Nanobody variants against the Streptosporangium anti-sigma factor antagonist

Target, the anti-sigma factor antagonist from Streptosporangium: MTRLSVTVSDHSQFSVVSLIGDLDKLSAPQFEEALAGLLTQGRVRIIIDTAGLGFCDSTGVWALLTTMRRAYEQNGWLRLAGVHGFLGRLLELTRLGEAFPIDPDVGESLRQASAGSVSAS

Starting nanobody, numbered sequentially along the chain: QVQLVESGGGMVQPGGSLRLSCAASGFTVSDYIMSWVRRAPGKGPEWVSYILPVKFLGLYADSVKGRFTISRDNAKNTLYLQMNSLKPEDTALYYCARFNLEELSPDYWGQGTQVTVSS

This is the structural model for those sequences.
Amino acid sequence: MTRLSVTVSDHSQFSVVSLIGDLDKLSAPQFEEALAGLLTQGRVRIIIDTAGLGFCDSTGVWALLTTMRRAYEQNGWLRLAGVHGFLGRLLELTRLGEAFPIDPDVGESLRQASAGSVSAS
Amino acid sequence: QVQLVESGGGMVQPGGSLRLSCAASGFTVSDYIMSWVRRAPGKGPEWVSYILPVKFLGLYADSVKGRFTISRDNAKNTLYLQMNSLKPEDTALYYCARFNLEELSPDYWGQGTQVTVSS
């Protein structure tokens, strides 16, 4: 399964998960397994960087939604960054765009996540 | 077998309220994207609201935001639509539906319950 690259960058308060390639029916299990690993480790505050996605289908959107559900169930959160292309179109067509906190890029997600941490302390 | 049964429709005056119910069987509503869809006379289906399988998060069409509230009772496996400040344009047959993201459309529908808002 080399059609999707899933790279995790751990920060003290959250994790950035960068996706490169295709998030679809074939790769969704790989994505879900990687995110299950983070959630099991208690890393429940997650930024998904989608700037590198070349393709996303409805199975990919479902994987994002179910991962967000799991994060919220553990009192975490999930944000999307860099939504574009097929993912952006699917979220618009299904009217699921408002289900996710979406930032224009990872830089903005990092500022949002860091500001929230500073404010909470 | 999947079944969805809507109830609670009726006639109300503008500004009134109604609460629709959708009893589901054959699946667990909290595991799915559940929706309300309406069909006004002479028009095609119009999406009204989603309730997501994430901790009670509802999404709404712009035309109903602030007036309608979707909810579910997991113990009763039942979906609700609280409709306040009803307007004549809300007159429609209201369907409960289970949304299938792979098909980009509902895969199971109820029979619908009629809501009529008339002055």

All structures and binding outcomes here are predicted by computation, not measured.

1. Val54Pro/Leu59Val has a strongly negative predicted effect against the starting design, which remains the reference. In CDR2, Val54 rests on target Arg69 and Tyr72, and Leu59 on target Leu96, Glu98 and Ala99. The variant has no reliable bound pose. Proline may distort the loop and valine may reach less far, but the two effects cannot be separated.

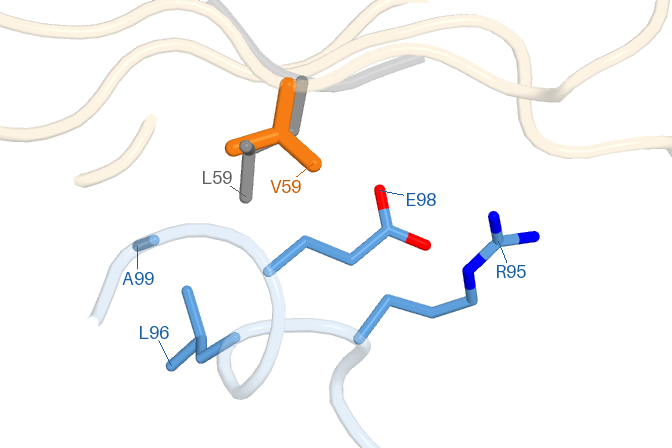
Leu59Val beside target Arg95, Leu96, Glu98 and Ala99, with the old side chain gray, the new one orange and target residues blue. Here and below, any dashes link polar atoms that lie close in one sampled model; some don't hold up in repeat predictions, and the text doesn't count them.

2. For Glu102Leu the predicted effect is positive, and the variant becomes the reference. The CDR3 glutamate only grazes target Ser58 and Thr59, whereas leucine packs against Thr59 and makes a backbone hydrogen bond to Ser58. Binder Ser30 also gains a backbone hydrogen bond to target Arg69. A nonpolar side chain probably settles here more easily than a carboxylate, which is costly to strip of water.

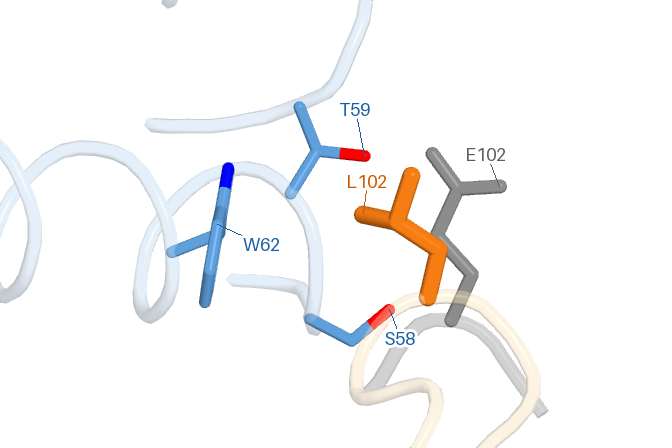
Glu102Leu with target Ser58, Thr59 and Trp62.

3. Tyr50Asp gives a large negative predicted effect and is dropped. Tyr50 hydrogen-bonds to the backbone of target Thr94 and lies against target Arg95 and Leu96. With aspartate, the nanobody cannot be placed confidently. A short, charged side chain presumably replaces neither the ring's packing surface nor the hydroxyl's reach.

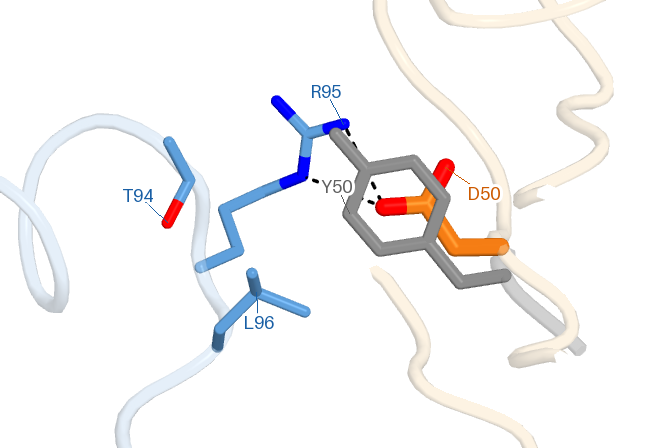
Tyr50Asp with target Thr94, Arg95 and Leu96.

4. The predicted effect of Val29Phe/Ser30Gly/Lys55Arg/Leu57Ile is strongly negative, so the reference stands. Val29 and Lys55 have no steady target contact, while Ser30 bonds through its backbone to target Arg69 and Leu57 touches target Ala99. No dependable complex emerges. Glycine could loosen CDR1, though no single mutation can be blamed.

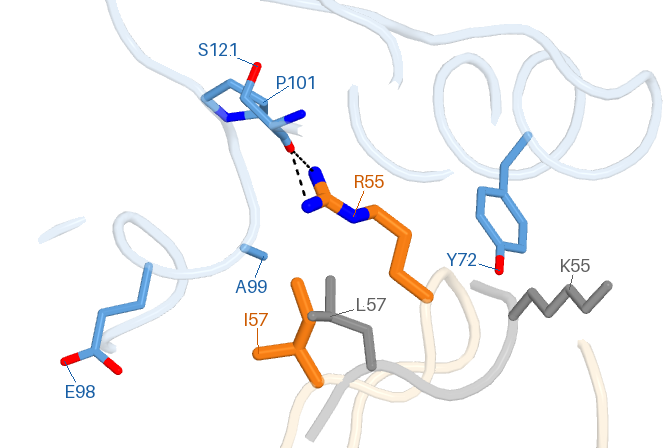
Lys55Arg and Leu57Ile with target Tyr72, Glu98, Ala99, Pro101 and Ser121.

5. Lys55Arg/Phe56Asp/Leu102Met has a positive predicted effect, and all three mutations are carried forward. Arg55 reaches target Tyr72, where lysine has no steady contact; its flat guanidinium group may suit the aromatic ring. Met102 gives up the backbone bond to target Ser58 but touches target Trp62 as well as Thr59, and binder Leu101 gains packing against Ser58. Position 56 makes no lasting contact before or after. The gain belongs to the set as a whole.

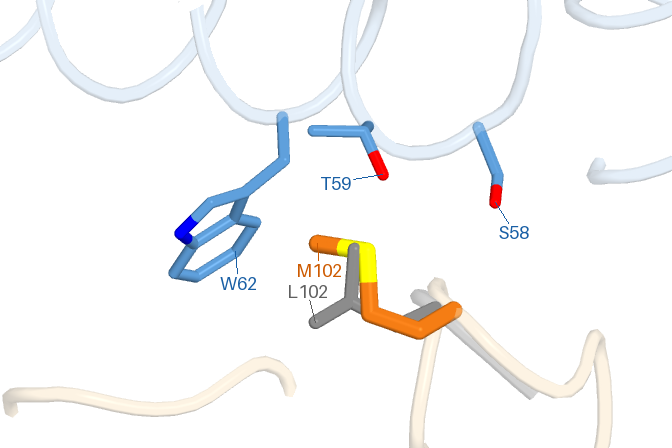
Leu102Met with target Ser58, Thr59 and Trp62.

6. With Tyr50Leu/Pro53Asp/Leu59Val, the predicted effect is strongly negative and the reference is kept. The variant's pose is uncertain. Leucine lacks the hydroxyl that Tyr50 offers target Thr94, aspartate replaces a proline nestled against target Trp62, Leu65 and Arg69, and valine shortens the side chain that meets target Leu96 and Glu98. Any of these could contribute.

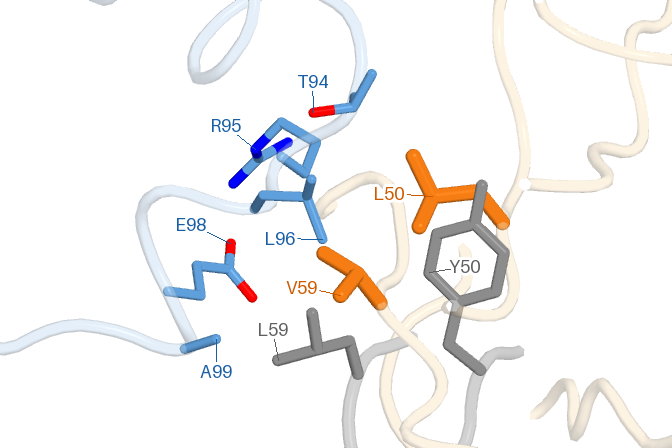
Leu59Val and Tyr50Leu with target Thr94, Arg95, Leu96, Glu98 and Ala99.

7. Ser30Gln/Leu52Ile/Arg55Lys/Leu57Trp is negative in predicted effect and is not kept. Gln30 only brushes target Arg69, losing the backbone hydrogen bond, and a backbone bond from binder Leu101 to target Ser58 also disappears. Ile52 still meets target Ala99 and Lys55 still meets target Tyr72, while Trp57 leaves Ala99 for Tyr72. The lost bonds may outweigh the new aromatic contact.

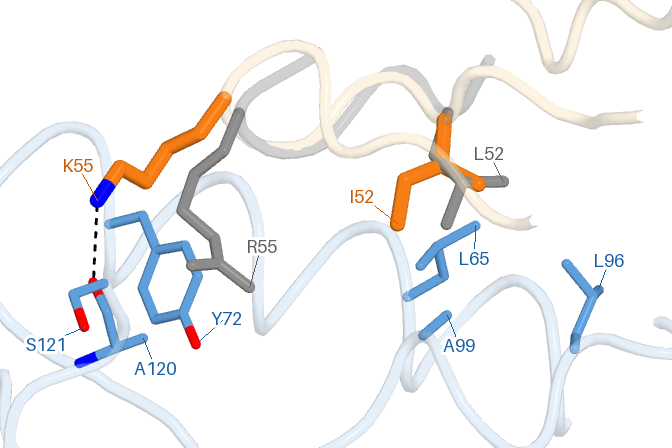
Leu52Ile and Arg55Lys with nearby target residues, including Leu65, Tyr72, Leu96 and Ala99.

8. Asp31Tyr/Pro53Gln/Val54Tyr/Met102Ala produces a large negative predicted effect, leaving the reference in place. No trustworthy pose is found. Tyrosine cannot keep Asp31's salt bridge to target Arg69, and alanine removes most of the side chain lying on target Thr59 and Trp62. Pro53 and Val54 fit against the target helix around Leu65 and Arg69, where larger residues may clash.

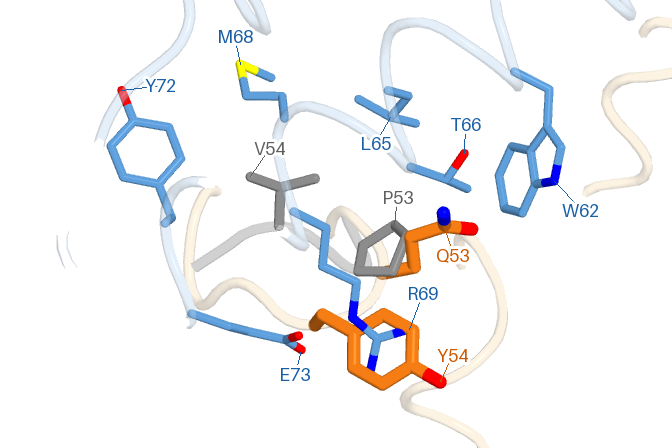
Val54Tyr and Pro53Gln laid onto the reference pose, with target Trp62, Leu65, Thr66, Met68, Arg69, Tyr72 and Glu73.

9. For Leu57Ile/Phe99Tyr/Glu103Leu/Ser105Leu the predicted effect is negative, and the reference is unchanged. Ile57 keeps only a marginal contact with target Ala99, and Tyr99 just reaches target Thr94. Binder positions 103 and 105 have no steady contact in either form. Weaker packing at 57, or leucines added with no target partner, could explain the decline.

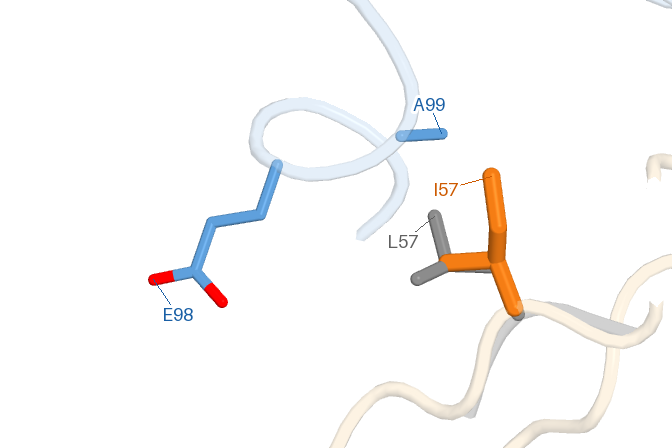
Leu57Ile with target Glu98 and Ala99.

10. Ser30Thr/Val54Leu/Leu59Val/Leu101Ile has a strongly negative predicted effect and is discarded. The mutations are chemically conservative, yet no convincing complex forms. In the reference, Leu101 sits among target Ser58, Val61, Trp62, Thr94 and Leu96, and Val54 among target Leu65, Met68, Arg69 and Tyr72. Such enclosed sites may be sensitive to branching and length, although the mutations at 30 and 59 also alter contact residues.

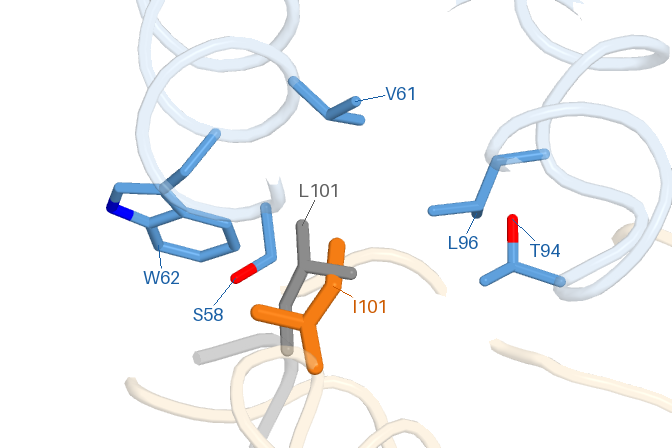
Leu101Ile with target Ser58, Val61, Trp62, Thr94 and Leu96.

11. The predicted effect of Asp31Thr/Ile33Tyr/Leu52Ile/Val54Phe is strongly negative, and the reference holds. The binding mode is unresolved. Threonine removes the charge paired with target Arg69. Aromatic rings may also be too bulky to replace Ile33, which lies on target Trp62, Leu65 and Leu96, and Val54, which presses against the target helix.

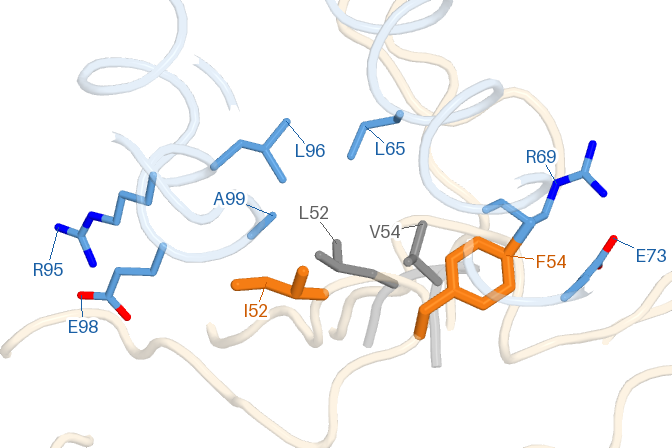
Val54Phe and Leu52Ile with target Leu65, Arg69, Glu73, Arg95, Leu96, Glu98 and Ala99.

12. Asp31Ile/Tyr50Ala/Leu104Gly brings a large negative predicted effect and is set aside. It removes both the carboxylate facing target Arg69 and the tyrosine lying along target Thr94 to Leu96, and no reliable pose remains. These losses probably matter more than Leu104's light contacts near target Leu90, though glycine could also loosen CDR3.

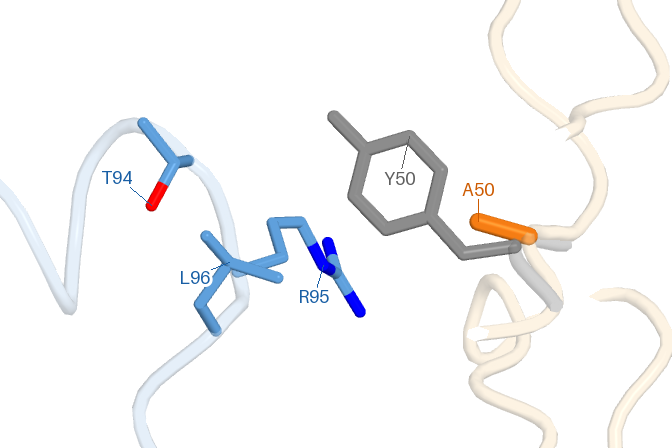
Tyr50Ala with target Thr94, Arg95 and Leu96.

13. With Ser30Asp/Leu52Tyr/Val54Tyr/Leu57Gln, the predicted effect is strongly negative, so nothing is carried forward. In the reference, Leu52 and Leu57 both touch target Ala99, while Ser30 and Val54 meet target Arg69. The variant cannot be positioned with confidence. Tyrosines at 52 and 54 plausibly overfill the space between CDR2 and the target.

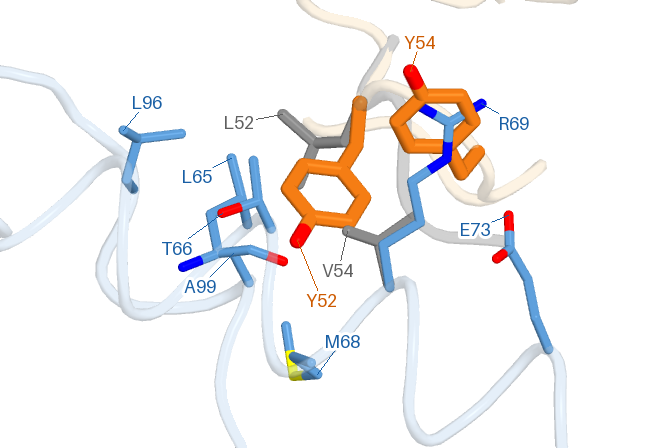
Val54Tyr and Leu52Tyr laid onto the reference pose, with target residues including Leu65, Met68, Arg69, Leu96 and Ala99.

14. Tyr32Ser/Leu52Ile/Leu57Arg/Met102Leu has a positive predicted effect and becomes the reference. Arg57 trades packing against target Ala99 for a hydrogen bond to the backbone of target Glu98, a plausible role for a long donor side chain. Leu102 regains the backbone bond to target Ser58 and keeps target Thr59, but loses target Trp62. Ile52 retains the Ala99 contact, and position 32 has no steady contact either way. The new hydrogen bonds may account for the gain, but neither is tested alone.

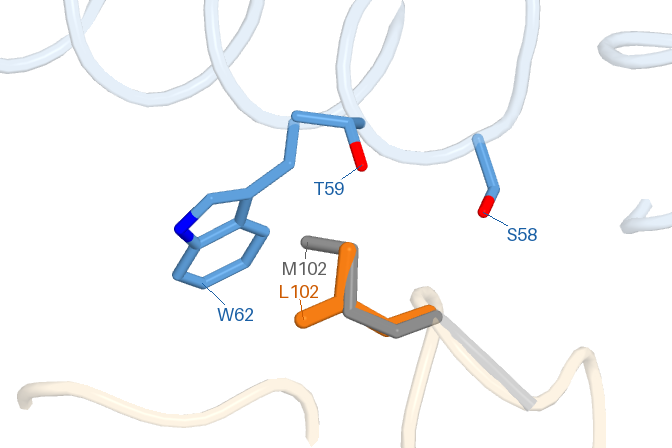
Met102Leu with target Ser58, Thr59 and Trp62.

15. For Val29Phe/Pro106Tyr the predicted effect is positive, and both mutations join the reference. Neither position contacts the target steadily, before or after. Elsewhere, binder Leu102 gains packing against target Trp62, while binder Ile33 and Leu101 lose theirs against target Leu96 and Ser58, respectively. These contacts do not explain the gain, which may come from loop shape. With Phe29 and Arg55 both tolerated, suspicion in variant 4 shifts toward Ser30Gly and Leu57Ile.

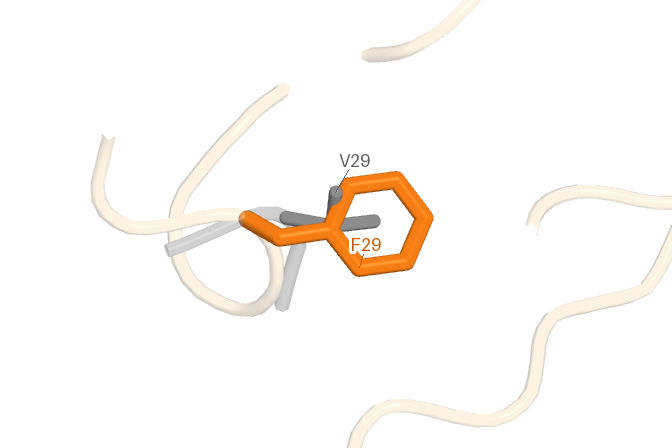
Val29Phe, with no target residue close enough to be drawn.

16. Tyr50Thr/Val54Ile/Arg55Leu/Leu102Ser gives a strongly negative predicted effect, and the reference stays. Thr50 loses the tyrosine's hold on target Thr94 to Leu96, and Ser102 only skims target Ser58. Ile54 and Leu55 leave target Tyr72 and gather around target Leu65 and Arg69. Binder Asp31 loses its salt bridge to Arg69, and binder Asp62 approaches the like charge of target Glu98. The nanobody appears to shift, gaining some packing at the expense of its polar anchors.

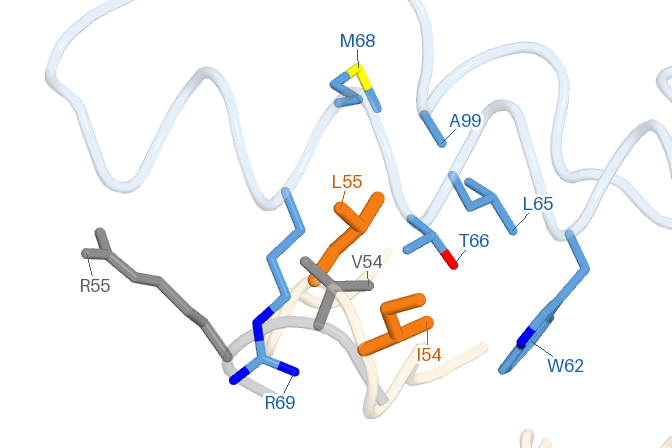
Val54Ile and Arg55Leu, with the reference binder laid onto the new pose, beside target Trp62, Leu65, Thr66, Met68, Arg69 and Ala99.

17. The predicted effect of Ile52Asp/Pro53Tyr/Arg55Met/Phe99Gln is strongly negative, and the variant is dropped. In the reference, these residues touch target Ala99, Arg69, Tyr72 and Thr94, respectively. The variant yields no credible pose. A charge at the nonpolar contact of position 52 and a large ring in place of the compact proline are possible causes.

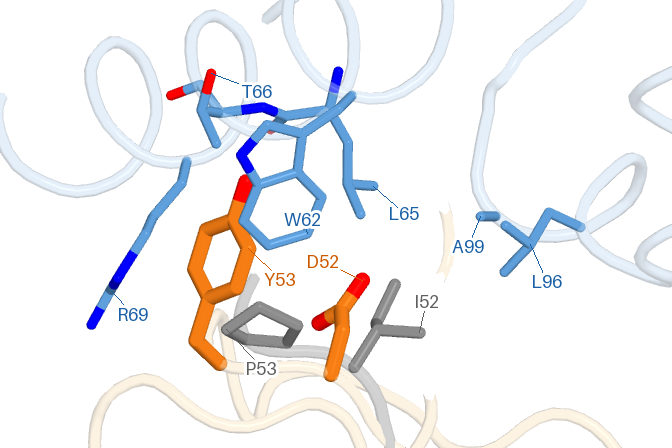
Pro53Tyr and Ile52Asp laid onto the reference pose, with target Trp62, Leu65, Thr66, Arg69, Leu96 and Ala99.

The best design is variant 15, predicted to be far better than the start. It carries Val29Phe/Tyr32Ser/Leu52Ile/Lys55Arg/Phe56Asp/Leu57Arg/Glu102Leu/Pro106Tyr.

Final sequence: QVQLVESGGGMVQPGGSLRLSCAASGFTFSDSIMSWVRRAPGKGPEWVSYIIPVRDRGLYADSVKGRFTISRDNAKNTLYLQMNSLKPEDTALYYCARFNLLELSYDYWGQGTQVTVSS

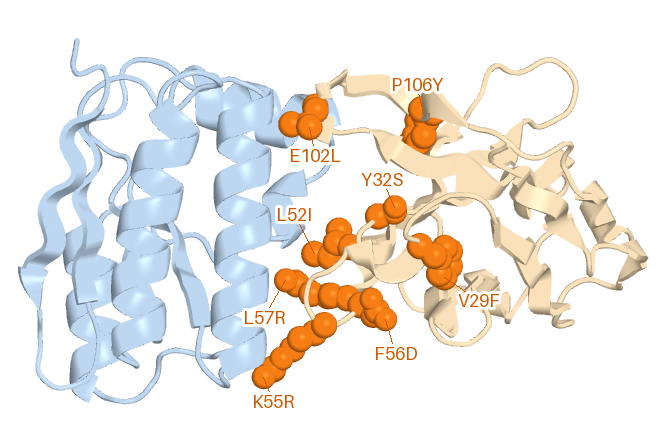
The final complex, with the target pale blue, the binder pale orange and side chains that differ from the start as orange spheres.

The predictions favor a closely fitted nonpolar core edged by polar contacts. In the confidently modelled final complex, binder Ile33, Val54 and Leu101 cover the target's helical face around Trp62 and Leu65, with Pro53 against target Arg69. Binder Tyr50 supplies a ring and a hydroxyl to target Thr94 to Leu96. Leucine or methionine suits binder position 102, and leucine or isoleucine suits 52. Single mutations support only the preferences at 50 and 102; the others are inferred from contacts and combined mutations.

At the edges, the favored binder pairs Asp31 with target Arg69 and Lys65 with target Glu98. It places Arg55 against target Tyr72 and Arg57 at the backbone of target Glu98 and Ala99, while its Trp47, Leu59 and Leu104 cover target Arg95, Leu96 and Leu90, respectively. The predictions argue against replacing Tyr50, removing the charge at 31, enlarging Pro53 or Val54, or shortening Leu59, since every variant containing one of these mutations has a strongly negative predicted effect.